The target is a DUF4926 domain-containing protein.

Target sequence: MDERFLVELTYKGEVLKYDAEVRNYGYVQKVAVDIDGLLVQFEPDEEGCYRALISPEQVNSKDNKLEIGLLQAIAQKLESLQP

Starting nanobody, numbered sequentially along the chain: QVQLVESGGGLVQPGGSLRLSCAASGFTLSPDNVMFMGWFRQAPGQGLEAVAAILIAGDSTYYADSVKGRFTISRDNSKNTLYLQMNSLRAEDTAVYYCAATLEGVVLRPSFFDYWGQGTLVTVSS

Co-folded model of the target and the binder:
């Protein structure tokens, strides 16, 4: 059973809330974050720092609202929540 | 085989402008790739700071708050080159500027960038 939680952060002066889920891929755990309907996986490194994994299709969607700064803020929030 | 070479640095007075170039070789800037490139800078005695970044697959950009409205990141895929237009320069912008790239992942931490240039010095002084 994957663990679900809420990612809450302030970005550009607004409080944003995104549903997130810990997902297991063998020996690796990743965090899937639902950003306004777009599911983005965040992957930790050995030091517990996160990066967003995205595909060209996700980036090139004309309805996508992915901002590099938002992805960075989410990654930083995930780092602060490390279990 | 992959190389990033910066150019365009120098001495400039406050309020001046410079355009930095980062020529890439060993890979191509292609909209079919999720390639993340950016400019970092390091002032004397300081750590690396992300200045601006761009997703090559799209047109999403990032700017540090300290440079918004003054700096513009851009690219020319036909020349395999990334640019940083720097306007209204201030003494605080004095640093070595580095071009960096990663072929996957999106985050503004230096440790996630696989390829780095050797840097170009920008000095803003009266």
């Amino acid at each position: 059973m994957d663990e679900r939680f809420l990612v809450e952060l302030t970005y550009k002066g607004e409080v944003l809330k995104y549903d997130a889920e810990v997902r297991n891929y063998g020996y690796v755990q990743k965090v899937a974050v639902d950003i306004d309907g777009l599911l983005v996986q965040f992957e930790p490194d050995e030091e517990g720092c996160y990066r967003a994994l995205i595909s060209p299709e996700q980036v090139n969607s004309k309805d996508n609202k992915l901002e590099i700064g938002l992805l960075q803020a989410i990654a930083q929030k995930l780092e602060s929540l490390q279990p | 085989q992959v190389q990033l070479v910066e150019s365009g640095g120098g001495l400039v007075q406050p309020g001046g402008s410079l355009r930095l170039s980062c020529a890439a070789s060993g890979f191509t800037l292609s909209p079919d790739n999720v390639m993340f490139m950016g400019w970092f800078r390091q002032a004397p005695g300081q750590g690396l700071e992300a200045v601006a970044a761009i997703l090559i697959a799209g047109d999403s950009t990032y700017y540090a708050d300290s440079v918004k409205g003054r700096f513009t990141i851009s690219r020319d895929n036909s020349k395999n080159t990334l640019y940083l237009q720097m306007n209204s320069l201030r003494a605080e912008d004095t640093a070595v500027y580095y071009c960096a790239a990663t072929l996957e992942g999106v985050v503004l931490r230096p440790s996630f960038f696989d390829y780095w240039g050797q840097g170009t010095l920008v000095t803003v002084s009266s």

All structures and binding effects described here are computed predictions, not measurements.

## Mutant 1: Val107Ser + Phe112Trp

The binder bearing Val107Ser + Phe112Trp is predicted to engage the target far more tightly than the starting design, and becomes the reference for comparison and further mutation. Both positions lie in CDR3. Ser107 keeps valine's contact with target Arg51 and adds a hydrogen bond to the backbone of target Tyr50. Phe112 rests on target Asp45, Cys49 and Arg51; the larger indole also reaches Glu43, Pro44 and Tyr50 and hydrogen-bonds to the Cys49 backbone. Either mutation, or both, could supply the gain.

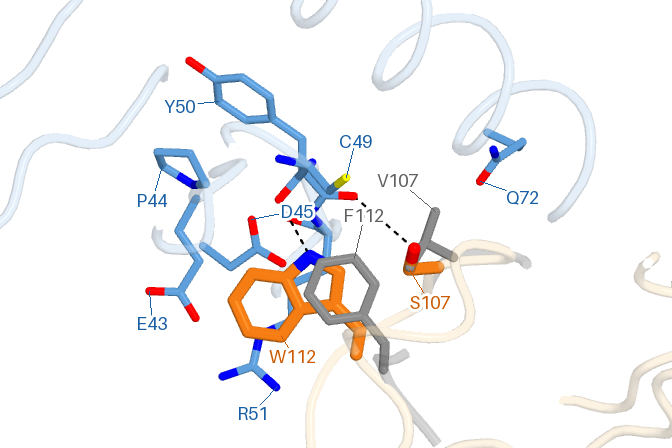
Val107Ser + Phe112Trp, with old side chains in gray, new ones in orange and target residues, including Asp45, Cys49, Tyr50 and Arg51, in blue. The close-ups each come from a single predicted structure, whose polar contacts are dashed; a bond that most other predictions lack is treated as absent in the text.

## Mutant 2: Tyr62Asp + Gly105Leu

With Tyr62Asp + Gly105Leu, predicted affinity falls sharply. In the reference, Tyr62 of CDR2 lies against target Ile68, and Gly105 of CDR3 grazes target Arg51, Ala52 and Leu53. The mutant cannot be placed reliably on the target. A charge beside isoleucine and added bulk at the glycine are both plausible causes.

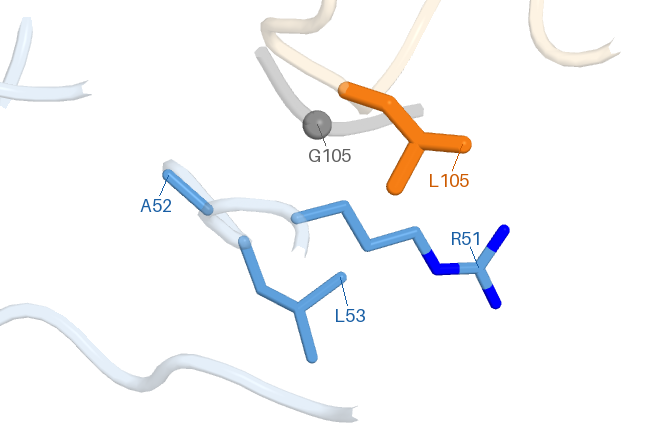
Gly105Leu beside target Arg51, Ala52 and Leu53.

## Mutant 3: Ser60Pro

When Ser60Pro is introduced, modelled binding is essentially unchanged, and the reference is kept. Ser60 in CDR2 contacts target Ile68, whereas proline only brushes target Leu66 and Ile68. The position apparently contributes little, since it tolerates losing a hydroxyl and gaining a rigid ring.

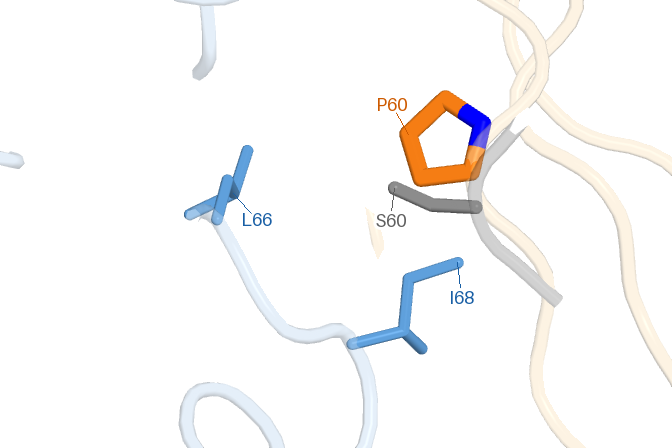
Ser60Pro near target Leu66 and Ile68.

## Mutant 4: Met35Gln + Trp112Phe

The Met35Gln + Trp112Phe mutant is expected to keep roughly the affinity of the reference, and is not adopted. Phe112 gives up target Glu43, Pro44 and the bond to the Cys49 backbone, and several neighbouring polar contacts also lapse. In CDR1, Gln35 hydrogen-bonds to the backbone of target Ile54, which methionine scarcely reaches. Either this bond offsets the losses, or phenylalanine is itself adequate.

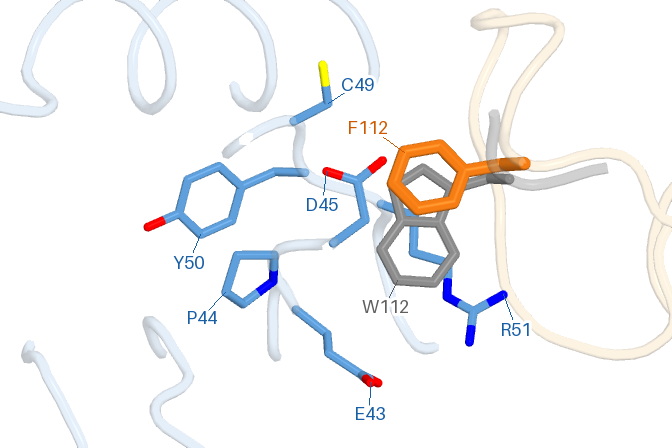
Trp112Phe among target Glu43, Pro44, Asp45, Cys49, Tyr50 and Arg51.

## Mutant 5: Glu104Phe + Ser107Val

Making Glu104Phe + Ser107Val would, by prediction, severely compromise binding. In the reference, Glu104 of CDR3 holds target Arg51 through a salt bridge and a backbone hydrogen bond, while Ser107 bonds to target Tyr50. No dependable complex emerges for the mutant, but neither hydrophobic replacement can supply a polar side-chain interaction.

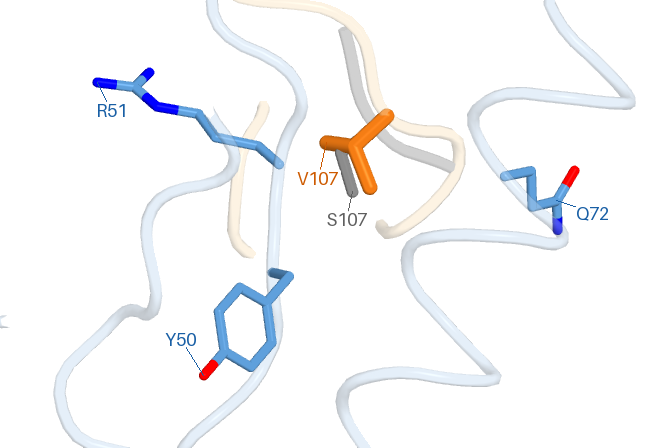
Ser107Val with target Tyr50, Arg51 and Gln72.

## Mutant 6: Met35Leu + Leu108His

Met35Leu + Leu108His seems to hurt modelled binding badly. Met35 is a marginal contact, whereas Leu108 in CDR3 sits against target Ile68 and Gln72 and bonds to the latter through its backbone. A polar imidazole may suit that site poorly, although the mutant's placement is uncertain and the two effects cannot be separated.

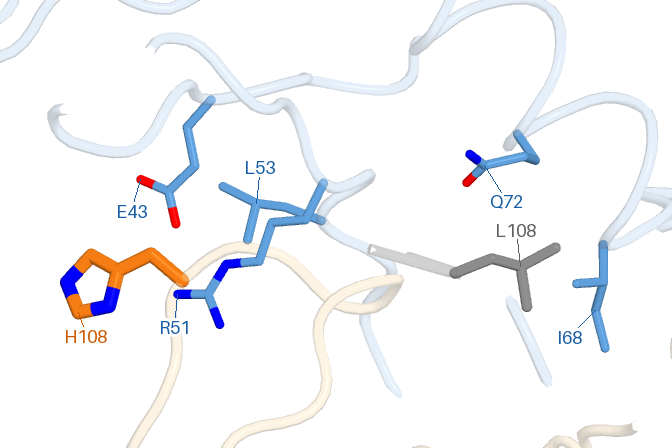
Leu108His laid onto the reference pose, near target Arg51, Ile68 and Gln72.

## Mutant 7: Glu104Trp

The binder bearing Glu104Trp is predicted to engage the target less tightly than the reference does. Both the salt bridge and the backbone hydrogen bond to target Arg51 disappear, and the indole only skims target Arg51, Leu53 and Ile54. A larger side chain seems to offer no compensation when it finds little to rest on.

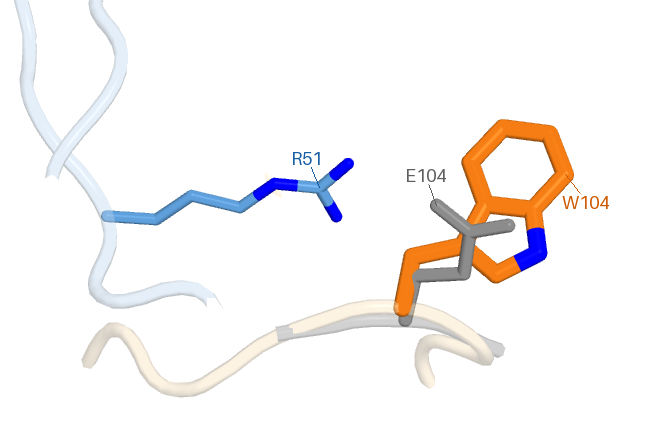
Glu104Trp beside target Arg51.

## Mutant 8: Ser60Tyr + Ser107Tyr

With Ser60Tyr + Ser107Tyr, computed affinity is much worse, and the binding geometry is unresolved. Bulky rings replace serines that contact target Ile68 and target Tyr50 and Arg51, respectively. Ser107 lies within hydrogen-bonding distance of the target backbone, so crowding there is a reasonable suspicion, though Tyr60 may also contribute.

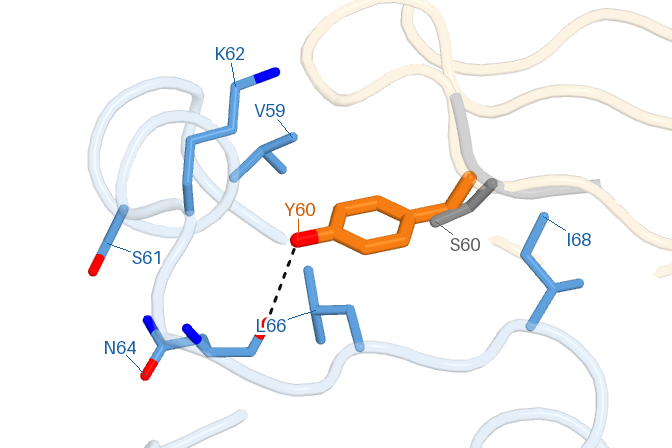
Ser60Tyr near target Val59, Leu66 and Ile68.

## Mutant 9: Leu55Val + Ser107His

When Leu55Val + Ser107His is introduced, predicted binding is greatly weakened. The shorter valine may withdraw CDR2 from target Val59, which Leu55 touches, and histidine may be too large to reproduce serine's bond to target Tyr50. Without a trustworthy model of this complex, both explanations remain inferences.

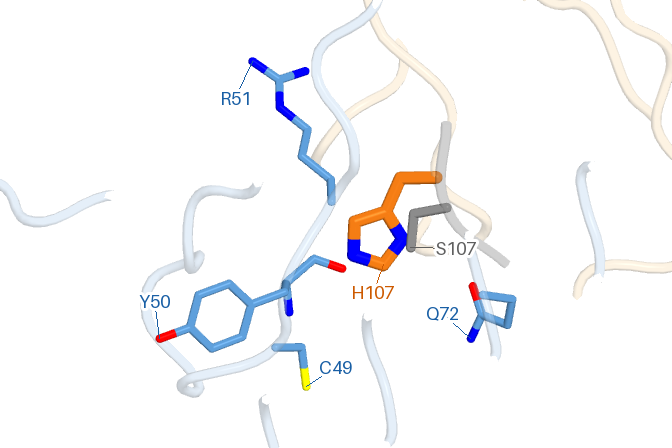
Ser107His with target Cys49, Tyr50, Arg51 and Gln72.

## Mutant 10: Arg109Gly

The Arg109Gly mutant is expected to lose affinity. Arg109 in CDR3 leans on target Cys49 and forms a salt bridge with Glu79 on a target helix. Glycine does neither, making only glancing contact with target Gln72. The loss probably reflects the missing side chain, perhaps together with a more flexible loop.

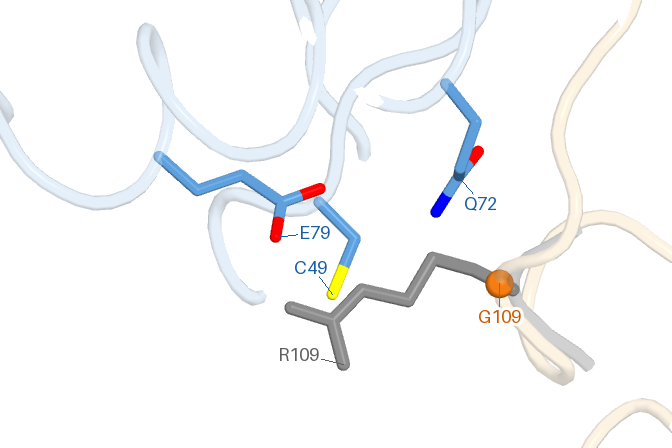
Arg109Gly with target Cys49, Gln72 and Glu79.

## Mutant 11: Trp112Leu

Making Trp112Leu is predicted to compromise binding. Leucine retains target Asp45, Cys49 and Arg51 and gains a backbone hydrogen bond to the last, but loses Glu43, Pro44, Tyr50 and the bond to Cys49. Phenylalanine in mutant 4 still reaches target Tyr50, which suggests that a flat ring covers this surface better than a short, branched chain.

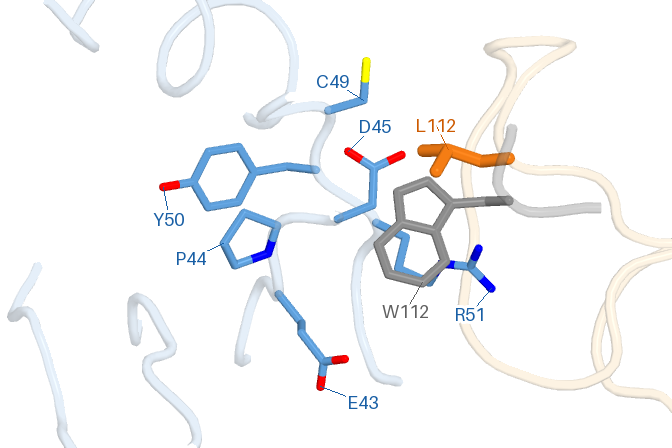
Trp112Leu among target Glu43, Pro44, Asp45, Cys49, Tyr50 and Arg51.

## Mutant 12: Ser107Glu + Arg109His

Ser107Glu + Arg109His appears very damaging to computed binding, and yields no well-defined complex. The pair removes the hydroxyl that bonds to target Tyr50 and the guanidinium that pairs with target Glu79. Glutamate may fit the serine site poorly despite the nearby target Arg51, while histidine is shorter than arginine and mostly uncharged.

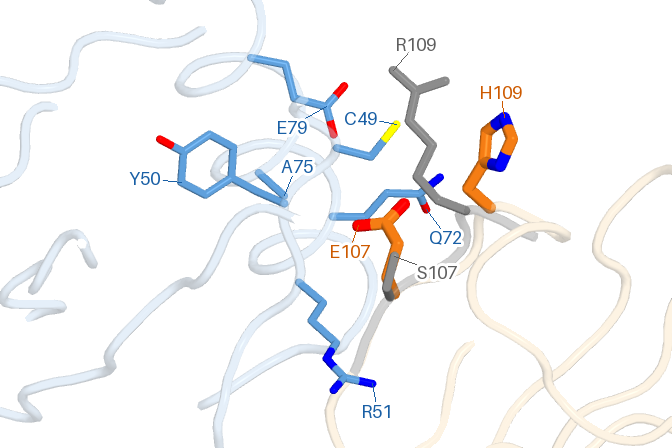
Ser107Glu + Arg109His near target Cys49, Tyr50, Arg51 and Glu79.

## Mutant 13: Val106Glu + Ser111Arg

The binder bearing Val106Glu + Ser111Arg, both in CDR3, is modelled as binding less tightly than the reference. Glu106 preserves valine's backbone pairing with target Ala52 but puts a carboxylate against the hydrophobic target residues Ile54 and Leu71. Arg111 turns a hydrogen bond with target Asp45 into a salt bridge and touches target Glu47 and Cys49. The cost of stripping water from Glu106 probably outweighs any benefit.

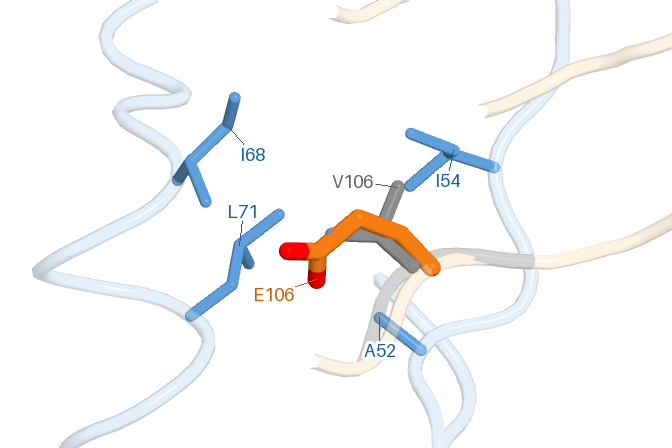
Val106Glu against target Ala52, Ile54, Ile68 and Leu71.

## Mutant 14: Ser107Phe + Leu108Ser

With Ser107Phe + Leu108Ser, predicted affinity drops steeply, and no convincing binding mode is found. The mutations reverse the pattern of a small polar residue followed by a hydrophobic one. Phenylalanine has no hydroxyl for the backbone of target Tyr50, and serine presumably covers little of target Ile68 and Gln72.

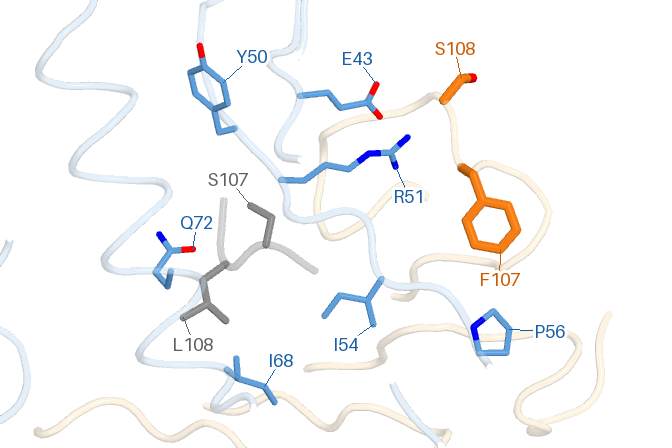
Ser107Phe + Leu108Ser laid onto the reference pose, near target Tyr50, Arg51, Ile68 and Gln72.

## Mutant 15: Phe36Leu + Ser111Arg

When Phe36Leu + Ser111Arg is introduced, predicted binding improves, and this mutant becomes the reference. Leu36 in CDR1 touches target Ile68, as phenylalanine does. Arg111 replaces serine's hydrogen bond to target Asp45 with a salt bridge and lies along target Glu47, while binder Pro31 and Met35 gain contact with target Pro56. The salt bridge from binder Glu104 is lost.

A positive charge suits this acidic patch, and the result supports the view that Glu106 is the liability in mutant 13. Arg111 is not tested alone, however, so Leu36 may share the credit.

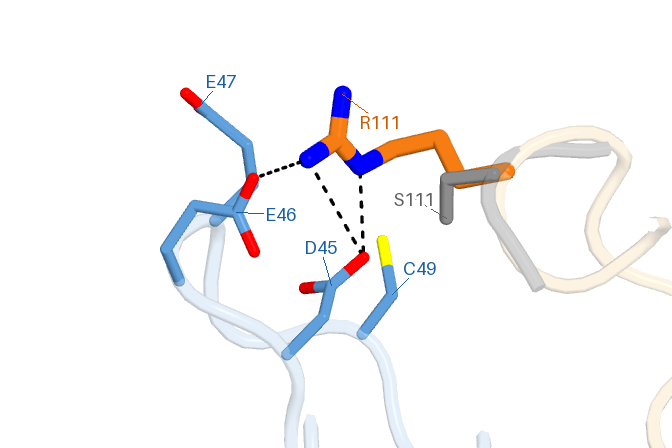
Ser111Arg beside target Asp45, Glu46, Glu47 and Cys49.

## Mutant 16: Tyr62Lys + Arg111Ile

The Tyr62Lys + Arg111Ile mutant is expected to lose affinity relative to the new reference. Lys62 maintains tyrosine's contacts with target Ile68 and Gly69, but Ile111 hardly reaches target Asp45 and leaves target Glu47. The lost salt bridge to Asp45 is the more visible explanation, although lysine may also be a poor substitute for the ring.

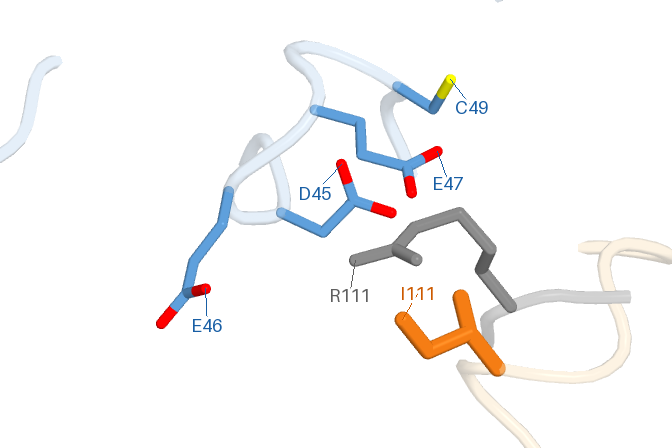
Arg111Ile beside target Asp45, Glu46, Glu47 and Cys49.

## Mutant 17: Trp112Arg

Making Trp112Arg leaves predicted binding about the same, so tryptophan stays. Arginine covers only target Asp45, Cys49 and Arg51, and brings a like charge close to the last. In exchange it forms a salt bridge with target Asp45, and binder Glu104 regains its own with target Arg51. These ion pairs may balance the reduced packing.

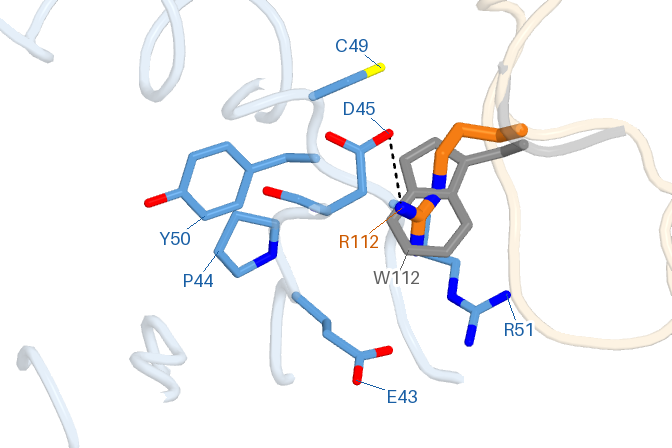
Trp112Arg among target Glu43, Pro44, Asp45, Cys49, Tyr50 and Arg51.

## Mutant 18: Gly105Leu

Gly105Leu alone seems to hurt modelled binding severely. Leucine presses against target Arg51 and Leu53, where glycine makes little contact. However, binder Glu104 loses its backbone hydrogen bond to target Arg51, Ser107 loses its contact with that arginine, and Trp112 leaves target Glu43. The added side chain probably displaces the loop, an effect that could also account for mutant 2.

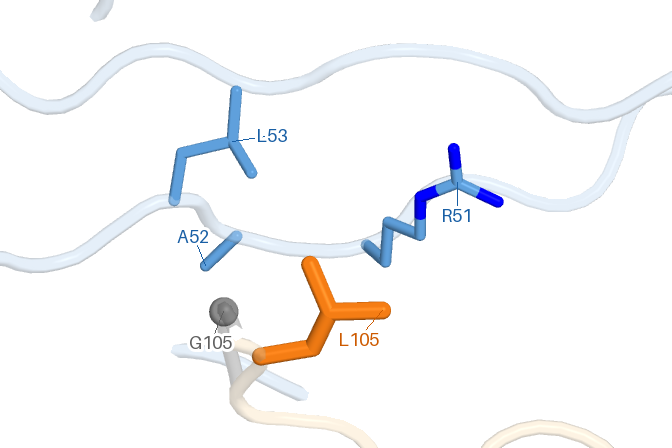
Gly105Leu with target Arg51, Ala52 and Leu53.

## Mutant 19: Arg109Tyr

The binder bearing Arg109Tyr is predicted to engage the target more tightly than the reference, and replaces it. Tyrosine keeps the contact with target Cys49, exchanges the salt bridge to target Glu79 for a hydrogen bond, and settles against target Tyr50, Gln72 and Glu79. Together with Arg109Gly, this suggests that the site rewards broad packing and a hydrogen-bond donor, without requiring a charge.

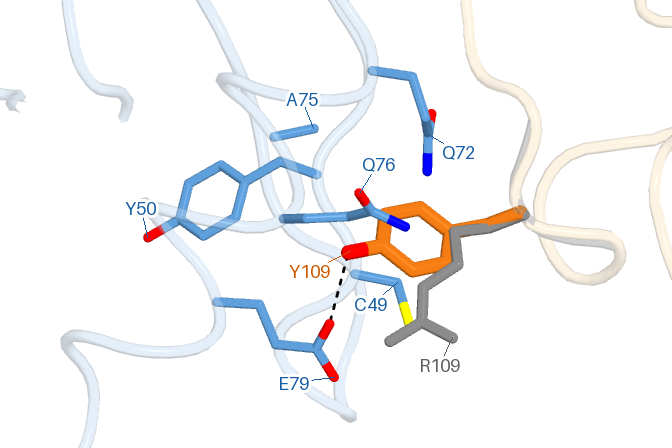
Arg109Tyr among target Cys49, Tyr50, Gln72 and Glu79.

## The resulting design

The best design overall is mutant 19, which carries Phe36Leu + Val107Ser + Arg109Tyr + Ser111Arg + Phe112Trp. Its interface is modelled with confidence, and its predicted binding is far better than that of the starting nanobody.

Final sequence: QVQLVESGGGLVQPGGSLRLSCAASGFTLSPDNVMLMGWFRQAPGQGLEAVAAILIAGDSTYYADSVKGRFTISRDNSKNTLYLQMNSLRAEDTAVYYCAATLEGVSLYPRWFDYWGQGTLVTVSS

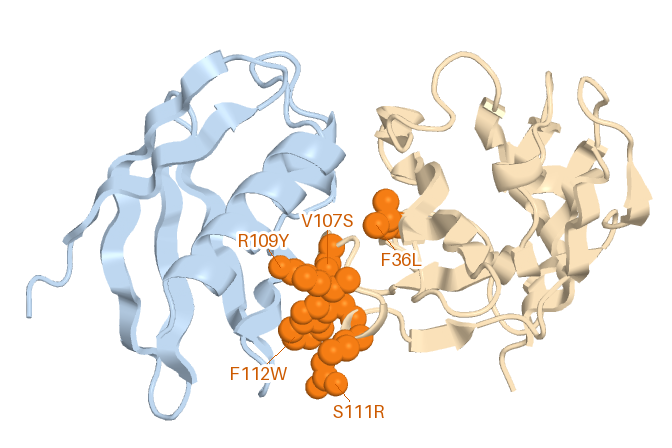
The final complex, with the target in pale blue, the binder in pale orange and side chains that differ from the start as orange spheres.

## What the target wants from a binder

The predictions favor an interface carried by CDR3, laid along the target strand from Cys49 to Ala52. They prefer glutamate at binder position 104, facing target Arg51, and glycine at 105. Hydrophobic Val106 and Leu108 suit the target surface formed by Ile54, Ile68, Leu71 and Gln72. Between them, a small serine is favored at 107. Every mutant that replaces it fares far worse, although each carries a second mutation. Its hydrogen bond to target Tyr50 is absent from the final model, so size may matter as much as polarity.

Farther along the loop, the predictions favor tyrosine at 109 to reach target Glu79, and arginine at 111 for target Asp45 and Glu47. Position 112 suits a large side chain with a flat end: tryptophan covers the most, and arginine does about as well. Outside CDR3, binder Leu36, Leu55, Ala57 and Tyr62 provide largely nonpolar support around target Pro56, Val59 and Ile68.

The changes to avoid, on these predictions, are bulk at 105 and probably at 107, an aromatic ring in place of Glu104, glycine at 109 and leucine at 112. Paired mutations also argue, less directly, against a negative charge at 106, a polar residue at 108 and a hydrophobic one at 111.